The target is the Bug family tripartite tricarboxylate transporter substrate binding protein from Pseudomonadota.

Target sequence: MTQTPNTLRRALTMAALAVLGLGTTLASHAQAWPTKPIRIVVGFAPGGTTDVLARLMAQNLTDTLGQTVVIDNKPGASGNIAAAEVARAAPDGYTFLIAPTSVETA

Starting antibody Fv, numbered sequentially along each chain: VH: EVQLLESGGGLVQPGGSLRLSCAASGFTFRQHSMAWVRQAPGKGLEWVSRILKGGSITHYADSVKGRFTISRDNSKNTLYLQMNSLRAEDTAVYYCAGLRPYVDPNGIPDSAEIIGHWGQGTLVTVSS VL: DIQMTQSPSSLSASVGDRVTITCRASQSVLDDVAWYQQKPGKAPKLLIYKASNLQTGVPSRFSGSGSGTEFSLTISGLQPDDFATYYCQQDLYTSFTFGQGTKVEIK

This is the structural model for those sequences.
């Protein structure tokens, strides 16, 4: 059993450890997060309705969190360009995604 | 008309304390972040402290951290700076600053804040 | 802390000249830079915000440009009222760092 580990079991174990590590890190950082600007990558062009709502949310988050929350528009490919940008970002809790098609019913 | 009027400056010995006040009018004070910026004689501008509109979130320059306390009273439209353990290096004109977010020319809102209004300043001199 | 480095520290120019002041950030501040004018004995006055937006009431001879780490303020057709000290400031990070200032003097 221990000599031939399953790739899926390893992936789930690594994901569980990442979640536990992230949770521990977030708990440790709860006193210090956020300490720098936060970026929200938005899969919509500037000036559209979703973008304006995202920017109003960013203003409210800036007030609540005490760090600037900026909108970074990456339109195209039905949100895939924005999703790829976030996937490449460090998993440090400072880069987030608002994607267009994953949440819409129309 | 927006007005920011600082008071409480003066001469104080090293190690002493002063409390600055800034009376604000002409805008909805409780909806704006506020800051203190200082300028030593003949020198440039130095950010000192910032307080968000709720009053619970504050930021300080490293040079004043632990010695200065920013606070606000939204019922009196007043910003405060309590300055303790004063040093000669704290000698400066202290400006009250009103912060605002802005909307770009295309109507797109922004979360970053700028200093939209400045007071006339109050002089603090720390000298024996 | 973000450092904002202005260049030059001072300059001499004649009425009608075009002058350019530069500001470099130690790391990206996106386009979140403001420019201020200060005359002796007076509080600073906002000129430019978000790198290139002209504040209401500021003459159109003032313009700003840049993004990331490199920014500039340009005065096209310098007037007697423009002899002052100019400061850049980043407003992305909470420390609101200022440049050290550029004094524009009459030649």
């Amino acid at each position: 059993m221990t000599q031939t580990p399953n790739t899926l079991r390893r992936a789930l174990t690594m994901a569980a450890l990442a979640v536990l590590g992230l949770g521990t890190t977030l708990a440790s950082h709860a006193q210090a997060w956020p300490t720098k600007p936060i970026r929200i990558v938005v899969g919509f062009a500037p000036g559209g309705t979703t973008d304006v709502l995202a920017r109003l949310m960013a203003q409210n988050l800036t007030d609540t969190l005490g760090q600037t929350v900026v909108i970074d528009n990456k339109p195209g490919a039905s949100g895939n360009i924005a999703a790829a940008e976030v996937a490449r970002a460090a998993p440090d809790g400072y880069t987030f995604l608002i994607a267009p098609t994953s949440v819409e019913t129309a | 008309e927006v007005q920011l009027l600082e008071s409480g400056g003066g001469l104080v010995q090293p190690g002493g304390s002063l409390r600055l006040s800034c009376a604000a009018s002409g805008f909805t004070f409780r909806q704006h972040s506020m800051a203190w910026v200082r300028q030593a004689p003949g020198k440039g501008l130095e950010w000192v402290s910032r307080i968000l509109k709720g009053g619970s979130i504050t930021h300080y320059a490293d040079s004043v951290k632990g010695r200065f306390t920013i606070s606000r009273d939204n019922s009196k439209n007043t910003l405060y700076l309590q300055m303790n353990s004063l040093r000669a290096e704290d000698t400066a004109v202290y400006y009250c600053a009103g912060l605002r977010p802005y909307v770009d020319p295309n109507g797109i809102p922004d979360s970053a804040e700028i200093i939209g209004h400045w007071g006339q300043g109050t002089l603090v001199t720390v000298s024996s | 802390d973000i450092q904002m480095t202005q260049s030059p520290s001072s300059l001499s120019a004649s009425v009608g000249d075009r002058v350019t002041i530069t500001c470099r950030a130690s790391q990206s501040v996106l386009d979140d830079v403001a420019w201020y004018q200060q005359k002796p004995g007076k509080a600073p006055k906002l000129l430019i915000y978000k790198a290139s937006n002209l504040q209401t009431g500021v003459p159109s001879r003032f313009s700003g440009s840049g993004s990331g780490t490199e920014f500039s303020l340009t005065i096209s057709g310098l007037q007697p009222d423009d002899f002052a000290t100019y400061y850049c400031q980043q407003d992305l990070y909470t420390s609101f760092t200022f440049g050290q200032g550029t004094k524009v003097e009459i030649k």

Every structure and binding outcome here was predicted by computation, and none was measured.

## Light-chain leucine 92 to tyrosine

Applied to the starting design, which served as the first reference, light-chain leucine 92 to tyrosine was predicted to disfavor binding strongly. In CDR-L3, Leu92 had rested against target Pro37 and Thr68, with its backbone hydrogen-bonded to Thr68. The variant could not be placed reliably on the target, perhaps because the aromatic ring was too bulky for that space.

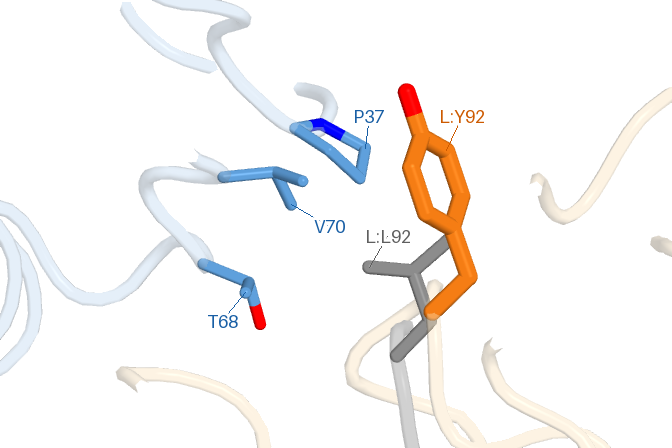
Light-chain leucine 92 to tyrosine, with the old side chain gray, the new one orange, and target Pro37, Thr68 and Val70 blue. Throughout, dashed lines are the polar contacts of just the one model drawn; the text counts only contacts that most of the models share.

## Light-chain leucine 92 to isoleucine

Next to the reference, the light-chain leucine 92 to isoleucine variant was predicted to bind far worse. No dependable binding arrangement emerged. Isoleucine matches leucine in size and hydrophobicity but branches closer to the backbone, which suggested that the fit against target Pro37 and Thr68 depended on shape.

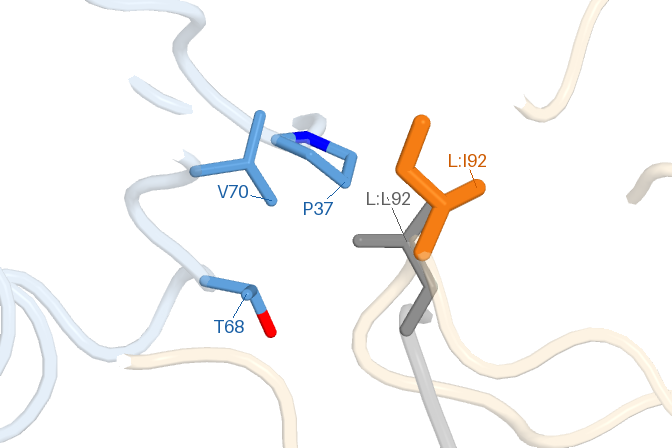
Light-chain leucine 92 to isoleucine, beside target Pro37, Thr68 and Val70.

## Light-chain leucine 92 to proline

Predicted binding was severely impaired by light-chain leucine 92 to proline, and the geometry of the complex became uncertain. Proline constrains the backbone and lacks an amide hydrogen, so it may have disrupted the hydrogen bond to target Thr68 as well as removing leucine's packing. Leu92 stayed.

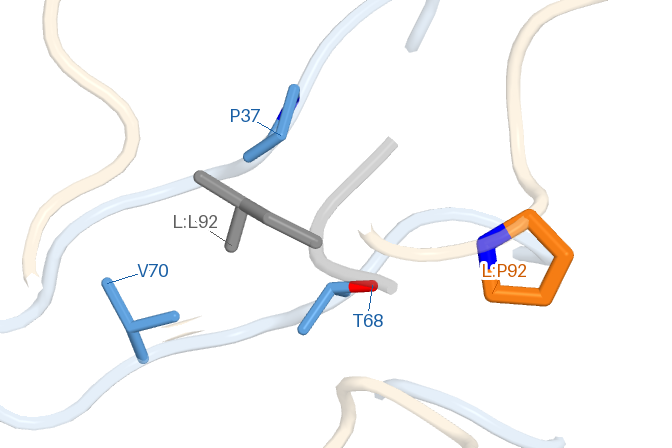
Light-chain leucine 92 to proline, laid onto the earlier design's pose, with target Pro37, Thr68 and Val70.

## Heavy-chain histidine 59 to leucine

Heavy-chain histidine 59 to leucine brought a large loss in predicted affinity. His59, in CDR-H2, had lain against target Gly66 and hydrogen-bonded to its backbone. The variant gave no trustworthy pose, but a leucine side chain cannot form that bond, a plausible reason for the loss.

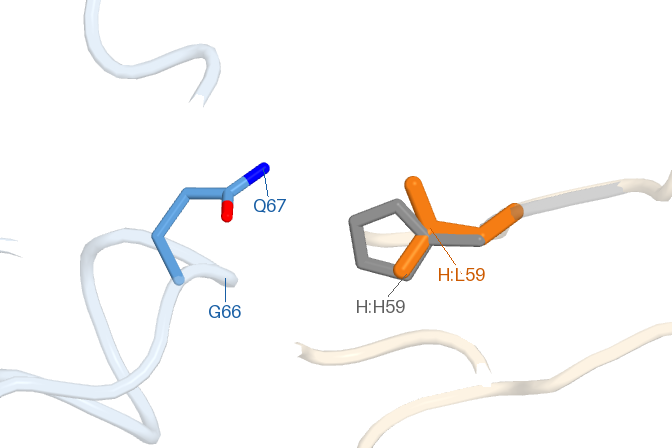
Heavy-chain histidine 59 to leucine, laid onto the earlier design's pose, with target Gly66 and Gln67.

## Heavy-chain isoleucine 57 to aspartate

The heavy-chain isoleucine 57 to aspartate variant was expected to bind much less tightly than the reference. Ile57, also in CDR-H2, had covered target Gly66, whereas the aspartate's contacts could not be established. The replacement removed nonpolar surface and may have put a negative charge uncomfortably near target Asp63.

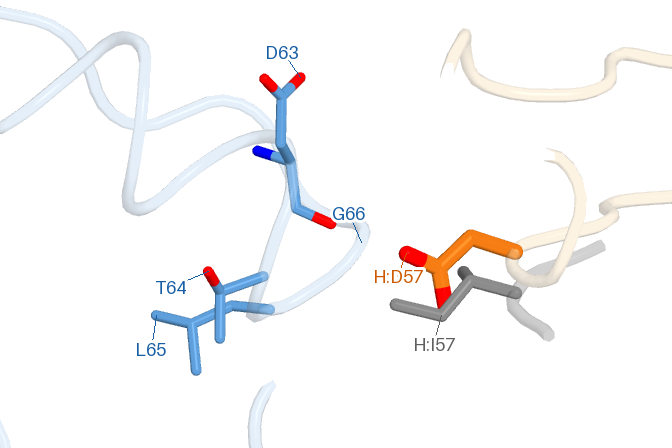
Heavy-chain isoleucine 57 to aspartate, with target Asp63, Thr64, Leu65 and Gly66.

## Light-chain aspartate 91 to glycine

Applied to the reference, light-chain aspartate 91 to glycine was predicted to be neutral for binding. Either residue at this CDR-L3 position only grazed target Thr68. Elsewhere, heavy-chain Pro109 met target Gln59, and heavy-chain Ser111 gained hydrogen bonds to the backbones of target Ala58 and Gln59. These additions brought no clear benefit, and the replacement was not kept.

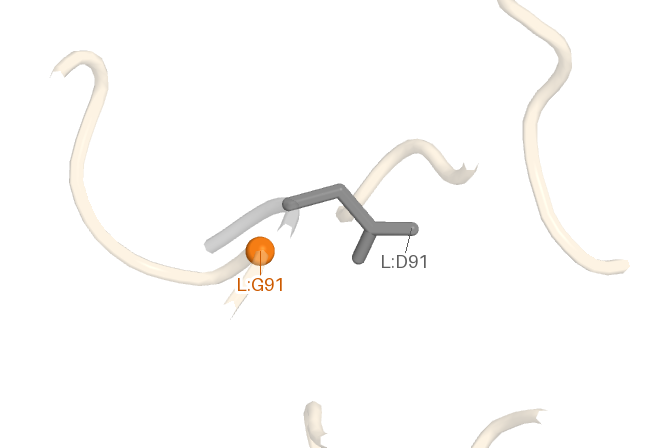
Light-chain aspartate 91 to glycine, with no target residue close enough to draw.

## Heavy-chain proline 101 to leucine

Compared with the reference, the heavy-chain proline 101 to leucine variant was modelled as binding about equally well. Pro101, in CDR-H3, had scarcely reached target Gln59. Leucine packed against it, as did heavy-chain Pro109, but extra nonpolar contact with this polar helix residue was apparently worth little. Proline was retained.

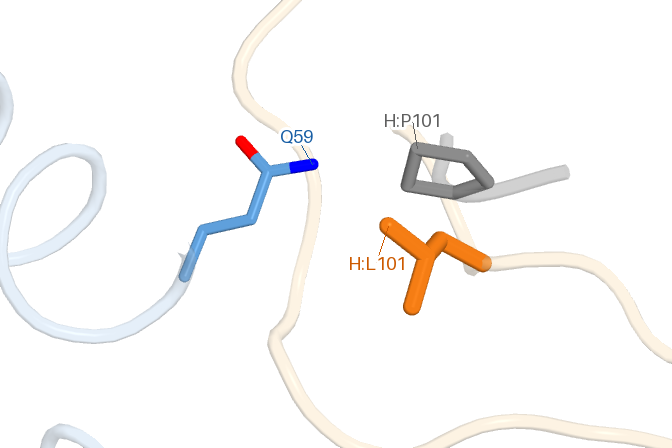
Heavy-chain proline 101 to leucine, beside target Gln59.

## Heavy-chain serine 111 to threonine

Computed binding was greatly impaired by heavy-chain serine 111 to threonine. In CDR-H3, Ser111 had nestled against target Ala58 and Gln59 while hydrogen-bonding to the backbone of Val69, linking a helix and a strand. Threonine keeps the hydroxyl, so its added methyl group may have crowded the site, although no reliable pose was available to confirm this.

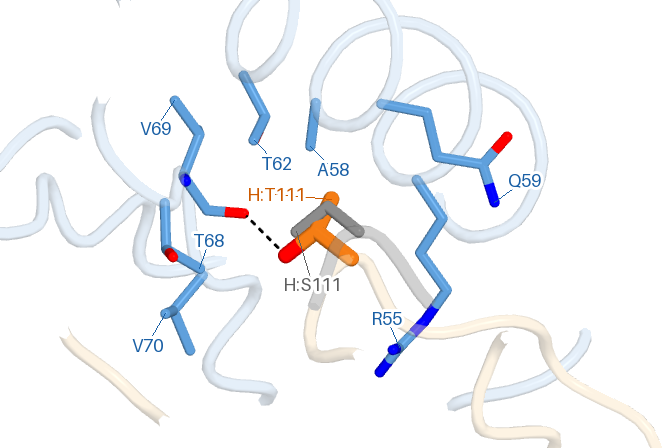
Heavy-chain serine 111 to threonine, among target residues including Ala58, Gln59, Thr62 and Val69.

## Heavy-chain leucine 52 to methionine

Heavy-chain leucine 52 to methionine gave a gain in predicted affinity, and this variant became the reference. Both side chains at this CDR-H2 position merely brushed target Thr62, Asp63 and Gly66, so the contacts did not explain the gain. Flexible, unbranched methionine may simply have been easier to accommodate.

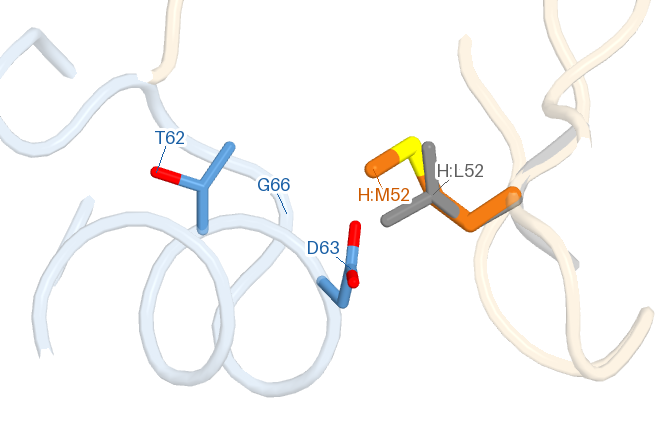
Heavy-chain leucine 52 to methionine, near target Thr62, Asp63 and Gly66.

## Heavy-chain aspartate 110 to alanine

The heavy-chain aspartate 110 to alanine variant was predicted to bind about as tightly as the new reference. This CDR-H3 residue hydrogen-bonded to target Gln59 through its own backbone, and alanine did the same, which probably explained the tolerance. New packing joined heavy-chain Pro109 to target Val52, heavy-chain Ser111 to target Val70, and light-chain Tyr93 to target Lys36, without evident advantage. Asp110 stayed.

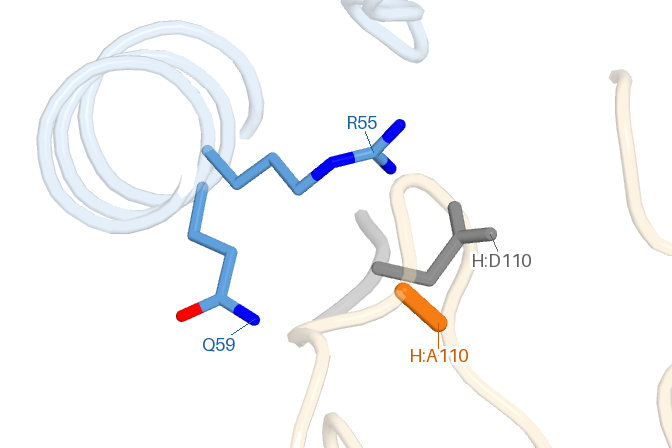
Heavy-chain aspartate 110 to alanine, with target Arg55 and Gln59.

## Heavy-chain glutamate 113 to leucine

Applied to the reference, heavy-chain glutamate 113 to leucine was predicted to favor binding, and it was carried forward with Met52. Glu113, in CDR-H3, had held a negative charge near target Asp63. Leucine made no lasting target contact, so relief of that repulsion was the likeliest explanation.

The surrounding interface also shifted. Heavy-chain Arg50 gained a hydrogen bond to the backbone of target Gly66, and heavy-chain Met52 settled against target Asp63 and Gly66, while light-chain Thr94 lost its packing against target Gln67.

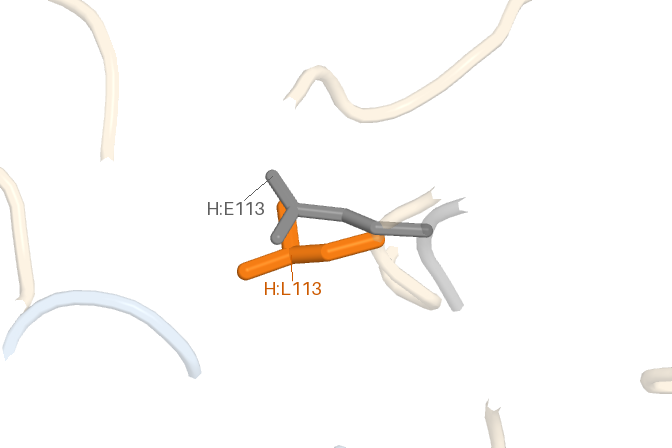
Heavy-chain glutamate 113 to leucine, with no target residue near enough to draw.

## Light-chain leucine 92 to glutamate

Next to the updated reference, the light-chain leucine 92 to glutamate variant was predicted to bind far worse. Glutamate kept the contact with target Pro37 and the backbone hydrogen bond to Thr68, but no longer packed against Thr68. A charged group probably substituted poorly for leucine's fitted nonpolar end.

In the heavy chain, Met52 and Ser111 gained contacts with target Thr62, and Pro109 traded target Val52 for Gln59. Heavy-chain Pro101 and Ile108 lost their packing against target Gln59 and Gly47, respectively.

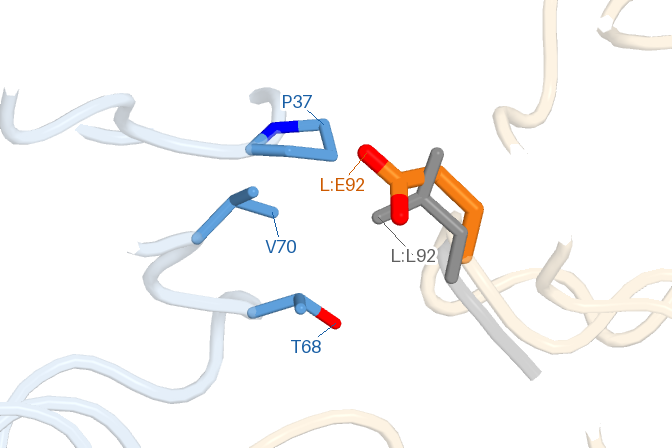
Light-chain leucine 92 to glutamate, with target Pro37, Thr68 and Val70.

## Light-chain leucine 92 to methionine

Modelled binding was sharply impaired by light-chain leucine 92 to methionine. The backbone hydrogen bond and the contact with target Pro37 survived, but the side chain lay against target Val70 instead of Thr68. Heavy-chain Pro109 again exchanged target Val52 for Gln59. Together with the other replacements here, this suggested that leucine's particular shape mattered beyond its hydrophobicity.

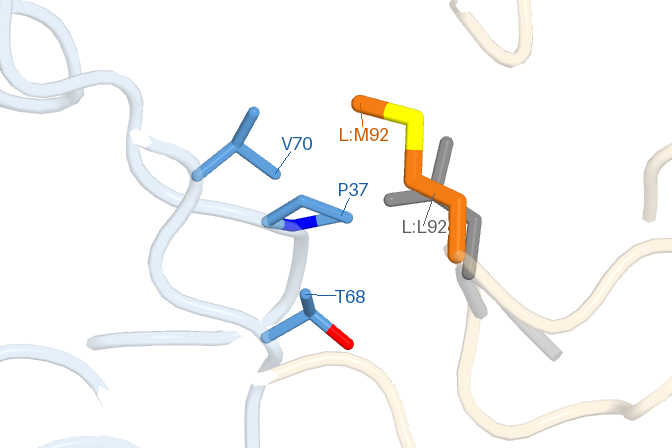
Light-chain leucine 92 to methionine, beside target Pro37, Thr68 and Val70.

## Heavy-chain proline 101 to tyrosine

Heavy-chain proline 101 to tyrosine produced a gain in computed affinity and joined Met52 and Leu113 in the reference. By this stage, Pro101 had been resting against target Gln59 alone. Tyrosine spread across Gln59, Thr62 and Asp63, hydrogen-bonding to Asp63 and to the backbone of Gln59, while heavy-chain Ile57 lost its packing against target Gly66.

A broad ring with hydrogen-bonding capacity seemed to suit this polar helix face. That could explain why leucine, which offered only packing in an earlier design, had made little difference.

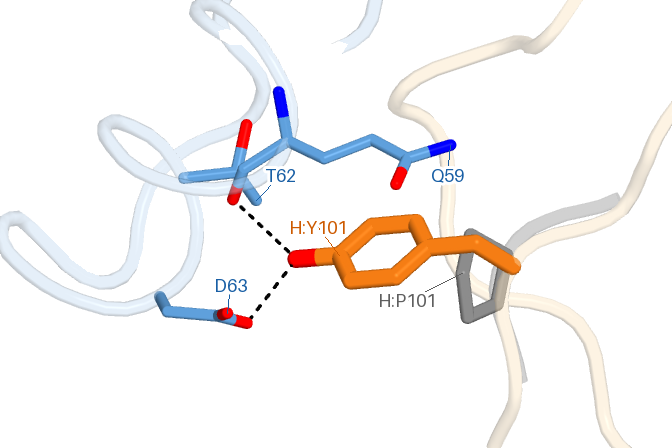
Heavy-chain proline 101 to tyrosine, with target Gln59, Thr62 and Asp63.

## Heavy-chain aspartate 110 to serine

The heavy-chain aspartate 110 to serine variant was expected to bind about as tightly as the reference and was not adopted. The backbone hydrogen bond to target Gln59 persisted. Heavy-chain Ile108 added packing against target Arg55, and the backbone of heavy-chain Ser111 hydrogen-bonded to target Thr62. As with alanine, the acidic side chain appeared dispensable.

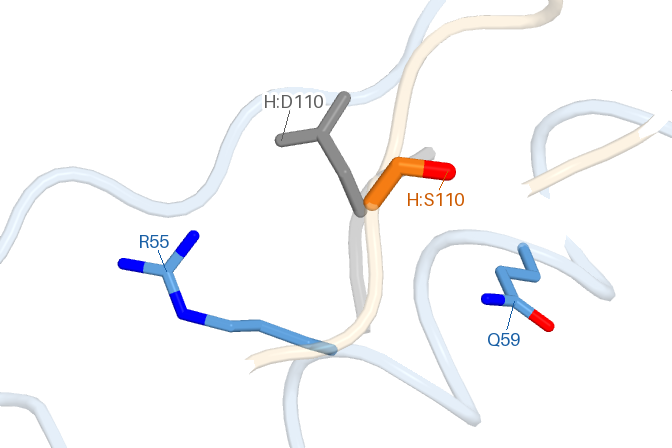
Heavy-chain aspartate 110 to serine, near target Arg55 and Gln59.

## Heavy-chain isoleucine 108 to arginine

Applied to the reference, heavy-chain isoleucine 108 to arginine was predicted to leave binding essentially unchanged. Ile108, in CDR-H3, had touched the target loop at Gly47, and arginine reached both Pro46 and Gly47. Its long carbon stem may have stood in for isoleucine, while its charge formed no salt bridge. Isoleucine was retained.

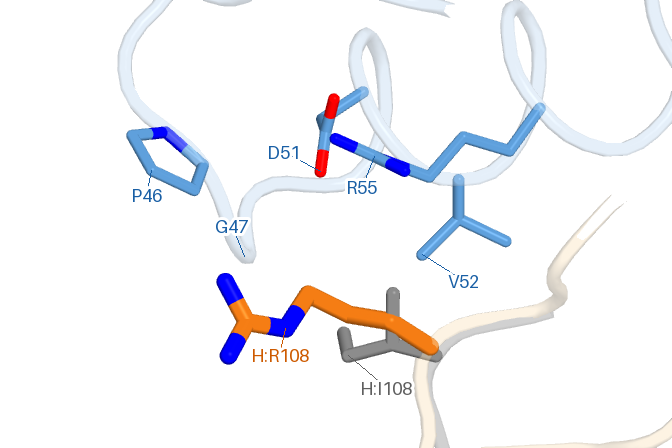
Heavy-chain isoleucine 108 to arginine, with target Pro46, Gly47, Asp51, Val52 and Arg55.

## Light-chain threonine 94 to serine

Beside the reference, the light-chain threonine 94 to serine variant was predicted to bind about equally well. Thr94, in CDR-L3, had by now only skimmed target Gly66 and Gln67, whereas serine hydrogen-bonded to Gln67. That bond may have done little more than replace bonds to water. The replacement was not kept.

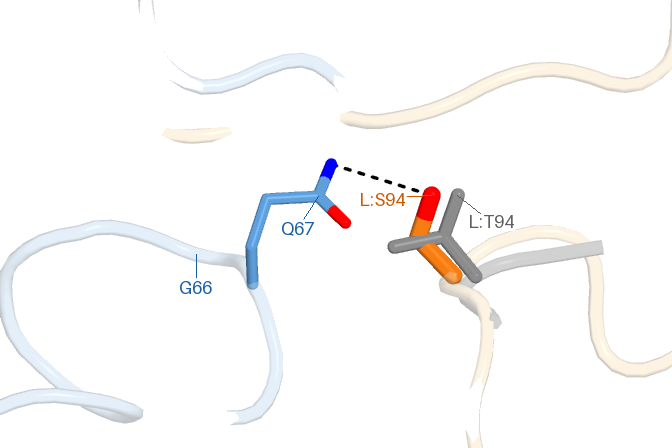
Light-chain threonine 94 to serine, beside target Gly66 and Gln67.

## The resulting design

The best design carried three heavy-chain replacements: leucine 52 to methionine, glutamate 113 to leucine and proline 101 to tyrosine. It was predicted to bind far better than the starting antibody, with moderate confidence in the modelled interface.

Final sequence: VH: EVQLLESGGGLVQPGGSLRLSCAASGFTFRQHSMAWVRQAPGKGLEWVSRIMKGGSITHYADSVKGRFTISRDNSKNTLYLQMNSLRAEDTAVYYCAGLRYYVDPNGIPDSALIIGHWGQGTLVTVSS VL: DIQMTQSPSSLSASVGDRVTITCRASQSVLDDVAWYQQKPGKAPKLLIYKASNLQTGVPSRFSGSGSGTEFSLTISGLQPDDFATYYCQQDLYTSFTFGQGTKVEIK

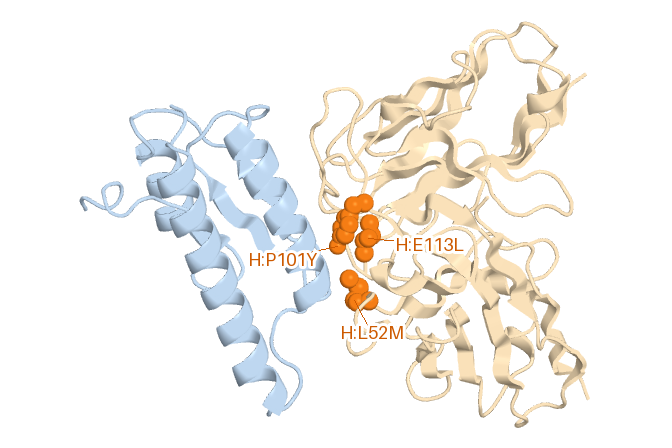
The final complex, with the target pale blue, the binder pale orange, and side chains that differ from the start as orange spheres.

## What the predictions favored

Along the target helix bearing Gln59, Thr62 and Asp63, the predictions favored heavy-chain Tyr101, which could both pack and hydrogen-bond, and flexible heavy-chain Met52. Target Asp63 formed a salt bridge with heavy-chain Lys53, which was never varied. Acidic residues in that neighborhood were best avoided: nonpolar side chains fared better at heavy-chain positions 57 and 113.

The predictions also favored preserving light-chain Leu92 for its shape against target Pro37 and Thr68, heavy-chain His59 for its hydrogen bond to target Gly66, and heavy-chain Ser111 as a small hydroxyl-bearing residue beside target Val69. Every replacement tried at these sites, even a conservative one, caused a large predicted loss. Heavy-chain positions 108 and 110 and light-chain positions 91 and 94 tolerated the replacements tried, but the extra contacts that came with them brought no clear predicted gain.